# Mutating an antibody Fv against a ribbon-helix-helix antitoxin

The target is a ribbon-helix-helix domain protein from Eubacteriales, the antitoxin component of a toxin-antitoxin system.

Target sequence: MVKDAYDMFFKNISMQFHDDSLVNALVEDAEELAKYGEKRVALENFLENVLANEVTISKEAVTLAEKAFSDAPNDYDIEIINELKKTDVT

Starting Fv, numbered sequentially along each chain: VH: EVQLVESGAEVVKPGASVKMSCKASGYTFTHFPMHWIKQTPGQGLEWIGAISPKSGYTSYTQKFKVKATLTSDKSSSTAYMQLSSLTSEDSAVYFCARYDKITRYGLAYWGQGTSVTVSS VL: DIVMTQSPASLTVSLGQRATISCRASKSYRKPLRRHLHWYQQRPGQPPKLLIYLISNLASGVPARFNGSGSGTDFTLNIHPVEEEDAATYYCQHNNIYLGTFGSGTKLEIK

Computed backbone of the complex, before any changes:
């Protein structure tokens, strides 16, 4: 996992959503998973819940998430990114 | 091993409140949200809501937003659910449950259930 | 809100035969979320037990005669061959961290 992009992603999220109780809870949930070395799962879970709760994240955030996955791409993470890009377009 | 131990059965009068507990052990309490589920006798399962023990964030199904209040205590690794303004429709078994990272939100661990009987 | 509907509500199956239980979502989840479909078995007087997670993966200790499948809005639990201990109520569920929905349930009886 590309660590700089991962860190920049969550910094971007925290700046955009600093007053959003749901997003802050999702960020804290991701931080607990990351604490145990599960950063890829943490990012996947966060983005799954962004989609589930119809949270609109910035195009920059989507680009950072895509970069964070780019060192070991898989079909599931590509599908998440593609669904996030659809939300930005509409 | 992961264990969820719920508080004992409650017999309560209409209009009262009840607060039940779910004590967690065998894992770090803040790592996973706690889910609560209602089962009416002979009926199906209804998802009530979940609480993050880390942040205190709560989410509820619309039906339960007024009825249920979820809280937790990190120091005792215990989740709580309070039900208010009880009616006979609240007579049910209430479960706490937790998912596992392997099951990706599949509820792998369940408490034994707390029976609530609302009786005049 | 998405409603999970199971069919049939109850069925009776002869020992050794196949039981087929359907679960349908009232509309599609977003594509990555569709796999968050789980099945539970609940025997009388017991809490529910996770049976199948992520559509088709058997939970720990679940025998191979249980099989989950499906995609989109339509999911199926198959039990073959049915054994006496399979008499229980079965629930599907779509779940996330802060959003969950159970199916209506299917009672299986063995004759």
């Amino acid at each position: 996992m590309v660590k700089d992009a991962y860190d920049m992603f969550f910094k971007n999220i925290s700046m955009q959503f600093h007053d959003d109780s749901l997003v802050n809870a999702l960020v804290e949930d991701a931080e607990e998973l990351a604490k145990y070395g599960e950063k890829r799962v943490a990012l996947e879970n966060f983005l799954e819940n962004v989609l589930a709760n119809e949270v609109t994240i910035s195009k920059e955030a989507v680009t950072l998430a895509e970069k964070a996955f780019s060192d070991a791409p898989n079909d599931y993470d590509i599908e998440i990114i593609n669904e996030l890009k659809k939300t930005d377009v509409t | 091993e992961v264990q969820l131990v719920e508080s004992g059965a409650e017999v309560v009068k209409p209009g009262a409140s009840v607060k039940m507990s779910c004590k967690a052990s065998g894992y770090t309490f803040t790592h996973f949200p706690m889910h609560w589920i209602k089962q009416t006798p002979g009926q199906g399962l209804e998802w009530i809501g979940a609480i993050s023990p880390k942040s205190g964030y709560t989410s509820y199904t619309q039906k339960f937003k007024v009825k249920a209040t979820l809280t937790s205590d990190k120091s005792s690794s215990t989740a709580y659910m309070q039900l208010s303004s009880l009616t006979s429709e609240d007579s049910a078994v209430y479960f706490c449950a937790r998912y596992d990272k392997i099951t990706r939100y599949g509820l792998a661990y369940w408490g034994q259930g707390t029976s609530v009987t609302v009786s005049s | 809100d998405i409603v999970m509907t199971q069919s049939p509500a109850s069925l009776t199956v002869s020992l050794g035969q196949r039981a087929t239980i359907s679960c349908r979502a009232s509309k599609s989840y977003r594509k990555p979320l569709r796999r968050h479909l789980h099945w539970y078995q609940q025997r009388p007087g017991q809490p529910p037990k996770l049976l199948i997670y992520l559509i088709s993966n058997l939970a720990s200790g679940v025998p191979a005669r249980f099989n989950g499948s499906g995609s989109g809005t339509d999911f199926t639990l198959n039990i073959h061959p049915v054994e006496e201990e399979d008499a229980a109520t079965y629930y599907c569920q779509h779940n996330n961290i802060y959003l969950g929905t159970f199916g209506s349930g299917t009672k299986l009886e063995i004759k």

Every structure and effect on binding described here comes from computation, not experiment.

## Light-chain R35S

Light-chain R35, in CDR-L1, forms a salt bridge with target E48 and rests against Y76. What does R35S do to predicted binding?

Result: It weakens it, so the starting design remains the parent sequence, the best so far. Serine only grazes Y76, and several other light-chain contacts disappear. It probably lacks the reach and charge to engage E48.

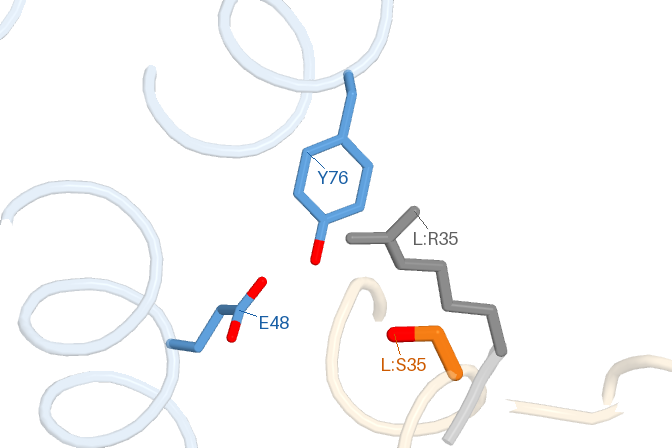
Light-chain R35S with target E48 and Y76, showing the old side chain in gray, the new in orange and target residues in blue. Each close-up shows one of several predicted models, with close polar atoms joined by dashes; the discussion ignores those that don't recur across predictions.

## Light-chain Y98D

Light-chain Y98, in CDR-L3, lies against target A25 and L26 and hydrogen-bonds to D29. Does Y98D make this a better binder?

Result: No, a far worse one by prediction. The candidate has no reliable modelled pose, so its contacts are unknown. Aspartate plausibly suits neither the nonpolar patch nor the negative D29.

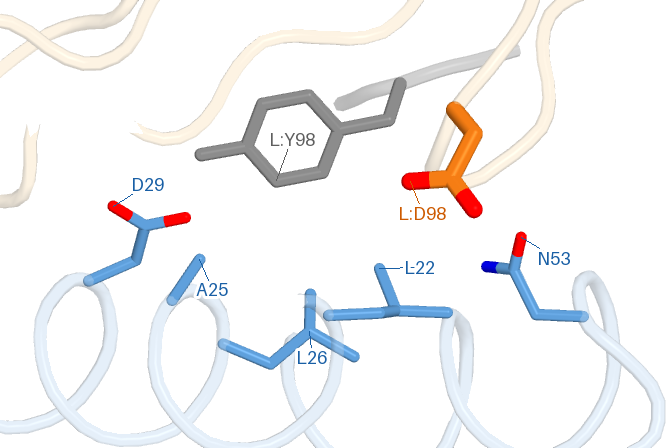
Light-chain Y98D laid onto the parent's pose, with target L22, A25, L26, D29 and N53.

## Light-chain N96L

Light-chain N96, in CDR-L3, just brushes target N49 and A52. Would you regret ordering N96L?

Result: No, predicted binding improves, and this candidate becomes the parent sequence. Leucine touches the same residues just as lightly, while light-chain R35 gains a hydrogen bond to target Y76. The benefit may be indirect, since the local contacts do not explain it.

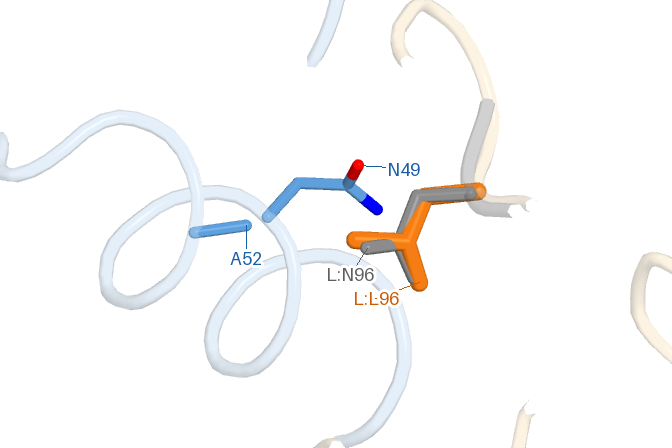
Light-chain N96L with target N49 and A52.

## Heavy-chain H31S

Heavy-chain H31, in CDR-H1, presses against target E32 and hydrogen-bonds to it. How does H31S affect binding?

Result: It strengthens predicted binding and joins N96L in the parent sequence. Serine keeps the hydrogen bond, so a small donor may be all E32 needs. Elsewhere, heavy-chain K101 loses target L33 and light-chain L33 loses target L51, leaving the gain without a clear explanation.

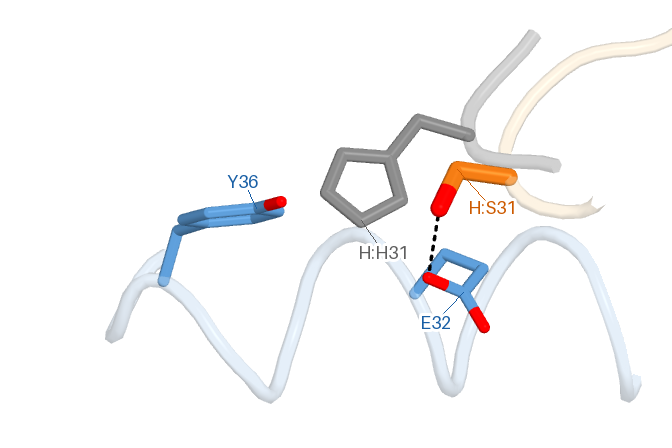
Heavy-chain H31S with target E32 and Y36.

## Heavy-chain S52A

Heavy-chain S52, in CDR-H2, hydrogen-bonds to target E28. Does S52A improve the binder?

Result: No, predicted binding is about the same, and the parent sequence stays. Alanine makes no lasting target contact, suggesting the hydrogen bond is dispensable. Target D29 also switches hydrogen-bond partners, from heavy-chain Y99 to light-chain Y98.

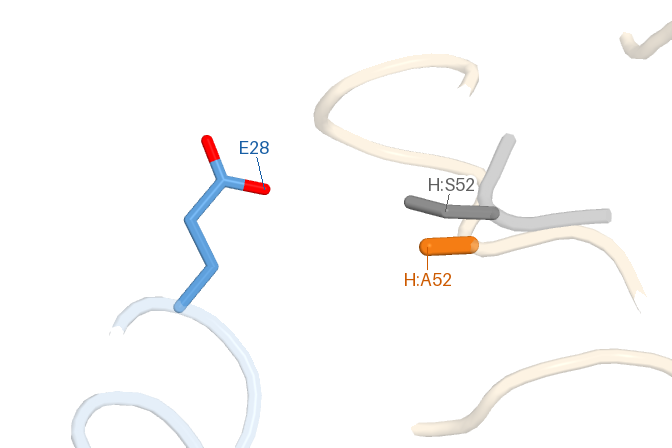
Heavy-chain S52A with target E28.

## Heavy-chain S55G

Heavy-chain S55, also in CDR-H2, skims target A25 and E28. Is S55G a mutation you would regret?

Result: Not really; computed binding is essentially unchanged, and serine stays. Glycine still grazes E28. With so little contact, the side chain probably contributes little.

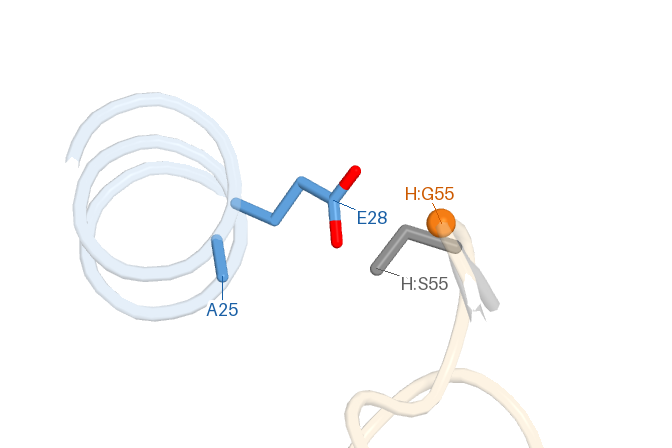
Heavy-chain S55G with target A25 and E28.

## Heavy-chain S55T

The same heavy-chain serine sits at the fringe of target A25 and E28. What does S55T do to binding?

Result: Nothing notable; predicted binding holds steady, and the mutation is dropped. Threonine settles against E28, which gains a salt bridge from heavy-chain K54. Extra contact here apparently adds little.

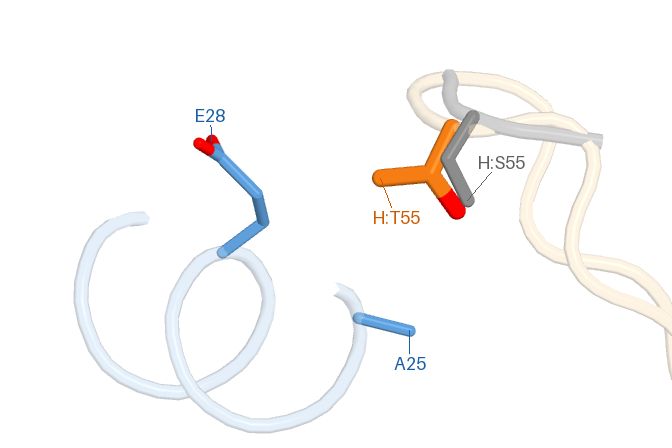
Heavy-chain S55T with target A25 and E28.

## Heavy-chain Y57W

Heavy-chain Y57, in CDR-H2, covers target S21, L22 and A25. Does Y57W make a better binder?

Result: No, a worse one in the model, so tyrosine stays. Tryptophan touches the same residues, so contacts alone do not explain the loss. Its larger ring system may fit this helix face less well.

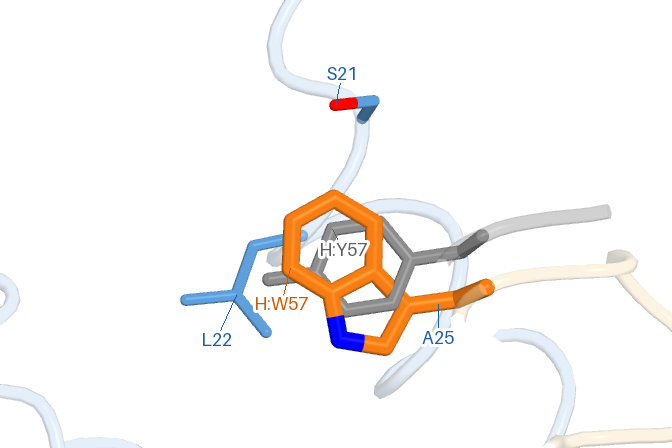
Heavy-chain Y57W with target S21, L22 and A25.

## Heavy-chain R104E

Heavy-chain R104, in CDR-H3, touches target V41, forms a salt bridge with E44 and hydrogen-bonds to N45. Would you regret ordering R104E?

Result: Not really; predicted binding barely moves, and the parent sequence stays. Glutamate sits near the like-charged target E48. Salt bridges from heavy-chain K54 to target E32 and light-chain R35 to target E44 also vanish. The contacts do not explain this tolerance.

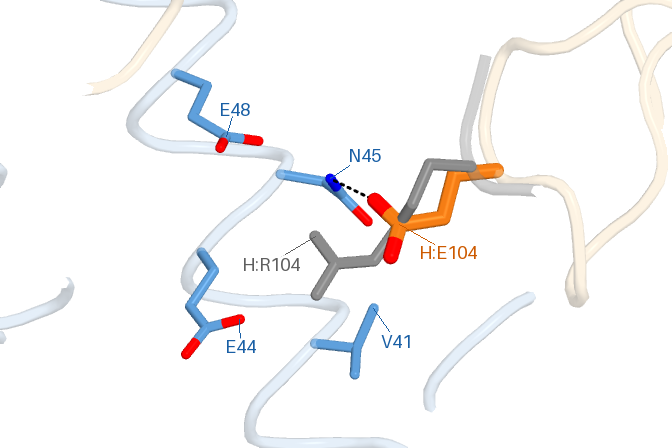
Heavy-chain R104E with target V41, E44, N45 and E48.

## Heavy-chain Y57L

Heavy-chain Y57 lays its ring across target S21, L22 and A25. What does Y57L do to binding?

Result: It weakens predicted binding and is discarded. Leucine, like tryptophan, retains those partners. Tyrosine's particular shape or hydroxyl may therefore matter more than hydrophobicity alone.

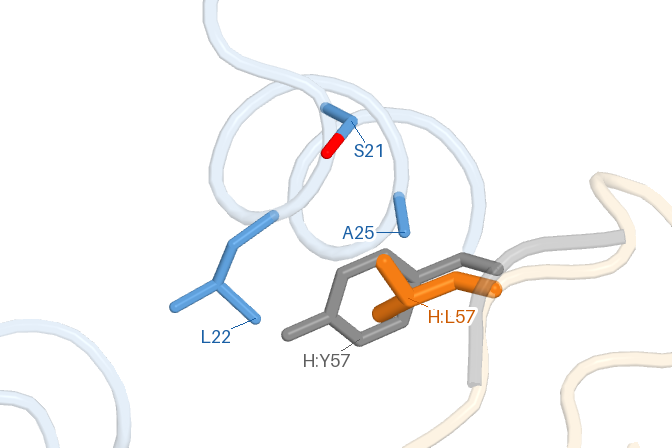
Heavy-chain Y57L with target S21, L22 and A25.

## Heavy-chain Y57A/light-chain R35P

Heavy-chain Y57 contacts target S21, L22 and A25, while light-chain R35 now pairs with target E44 and E48 and leans on Y76. Does Y57A/R35P improve the binder?

Result: No, it is predicted to be far worse, with no trustworthy pose, and is discarded. Alanine removes a ring, while proline removes a charge and constrains the backbone. Either could hurt, and this candidate cannot separate them.

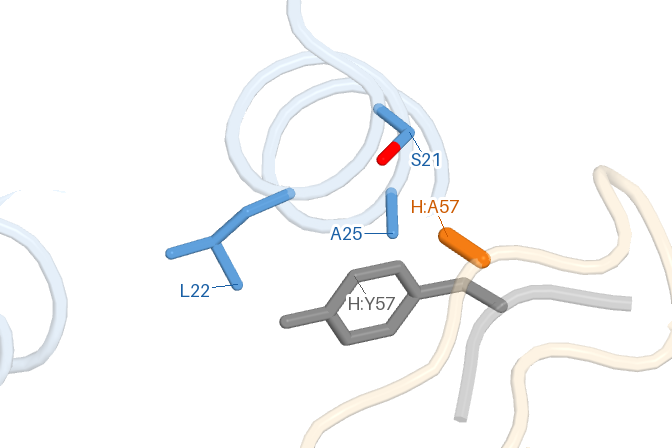
Heavy-chain Y57A with target S21, L22 and A25.

## Heavy-chain K101H/light-chain I97L

Heavy-chain K101, in CDR-H3, rests on target Y36. Light-chain I97, in CDR-L3, touches target D29 and N49, with a backbone hydrogen bond to N49. Would you regret ordering K101H/I97L?

Result: No, predicted binding improves, and both mutations enter the parent sequence. Histidine stays against Y36. Leucine keeps D29 and the backbone bond but shifts its packing from N49 to L26. Light-chain Y98 loses L26, and heavy-chain K54 loses its salt bridge to target E32. Ring-to-ring contact or better nonpolar fit could help, but neither mutation is tested alone.

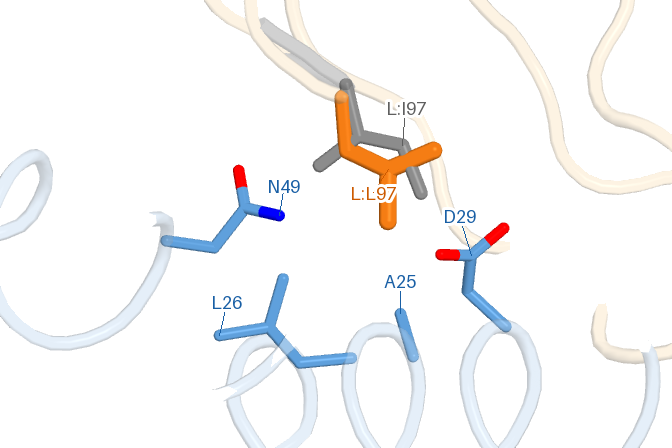
Light-chain I97L with target A25, L26, D29 and N49.

## Light-chain Y98F

In this parent sequence, light-chain Y98 lies against target A25. What does Y98F do to binding?

Result: Nothing notable in the prediction, so tyrosine stays. Phenylalanine touches L22, A25 and L26. Given the aspartate result, the ring probably matters more than the hydroxyl.

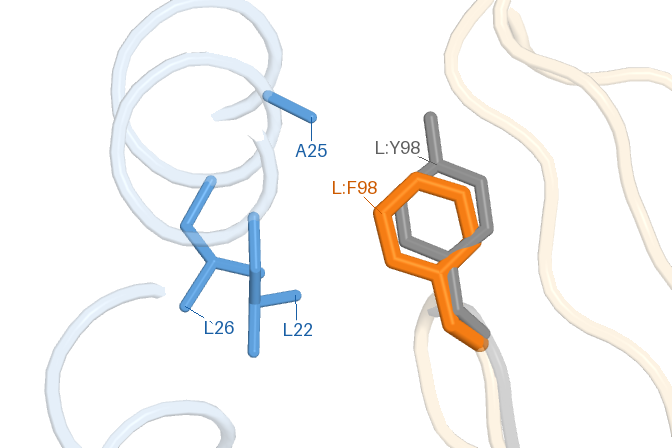
Light-chain Y98F with target L22, A25 and L26.

## Light-chain I55V

Light-chain I55, in CDR-L2, has no persistent target contact. Does I55V make a better binder?

Result: No, computed binding is much the same, and isoleucine stays. Valine also stays clear of the target, which probably explains the tolerance, although light-chain L33 regains target L51.

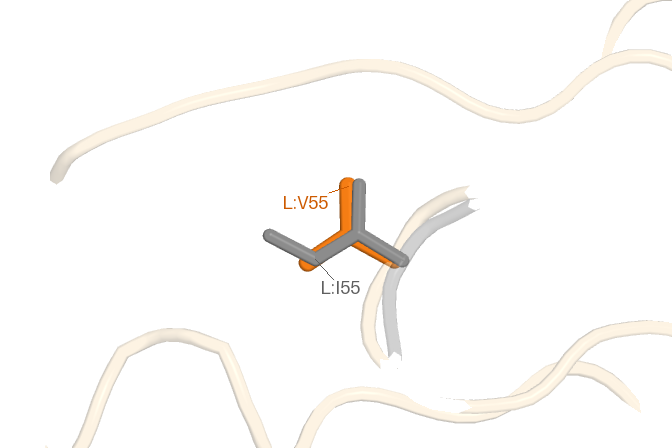
Light-chain I55V, with no target residue close enough to draw.

## Light-chain R35K

Light-chain R35 forms salt bridges with target E44 and E48 and rests on Y76. Would you regret ordering R35K?

Result: Not really; predicted binding holds, and the parent sequence stays. Lysine loses E44 but keeps E48 and Y76. Set beside serine, this suggests that a long, positive side chain reaching those two is enough.

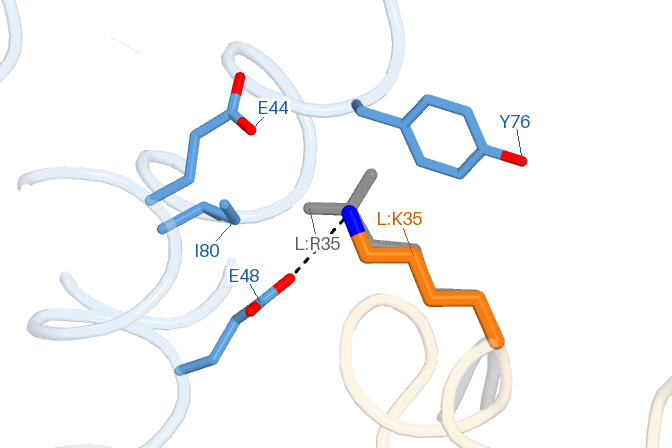
Light-chain R35K with target E44, E48, Y76 and I80.

## What this target wants

The best design carries heavy-chain H31S/K101H and light-chain N96L/I97L. It has a confidently modelled interface and is predicted to bind far better than the starting Fv.

Final sequence: VH: EVQLVESGAEVVKPGASVKMSCKASGYTFTSFPMHWIKQTPGQGLEWIGAISPKSGYTSYTQKFKVKATLTSDKSSSTAYMQLSSLTSEDSAVYFCARYDHITRYGLAYWGQGTSVTVSS VL: DIVMTQSPASLTVSLGQRATISCRASKSYRKPLRRHLHWYQQRPGQPPKLLIYLISNLASGVPARFNGSGSGTDFTLNIHPVEEEDAATYYCQHNLLYLGTFGSGTKLEIK

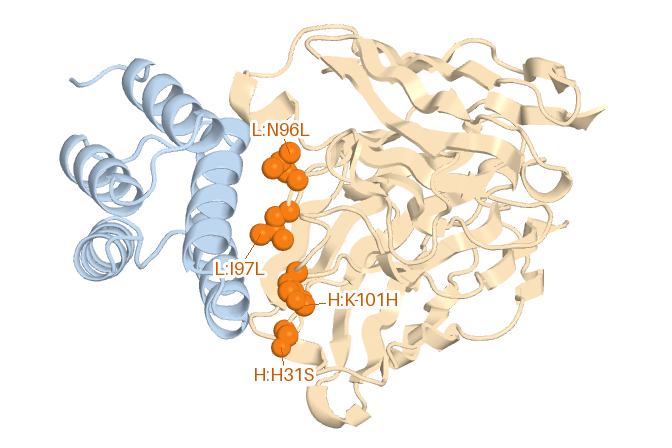
The final complex, with the target in pale blue, the binder in pale orange and mutated side chains as orange spheres.

The predictions favor tyrosine at heavy-chain 57 against target S21, L22 and A25, an aromatic ring at light-chain 98 near target A25, and arginine or lysine at light-chain 35 facing target E48 and Y76.

They also favor serine at heavy-chain 31 beside target E32, leucine at light-chain 96 near target N49, and the combination of heavy-chain H101 on target Y36 with light-chain L97 on target L26. Heavy-chain 52, 55 and 104 and light-chain 55 tolerate the mutations tried. Heavy-chain Y105 and light-chain P32 also sit in the modelled interface but remain untested.

The predictions argue against serine at light-chain 35, aspartate at light-chain 98, tryptophan or leucine at heavy-chain 57, and heavy-chain Y57A combined with light-chain R35P.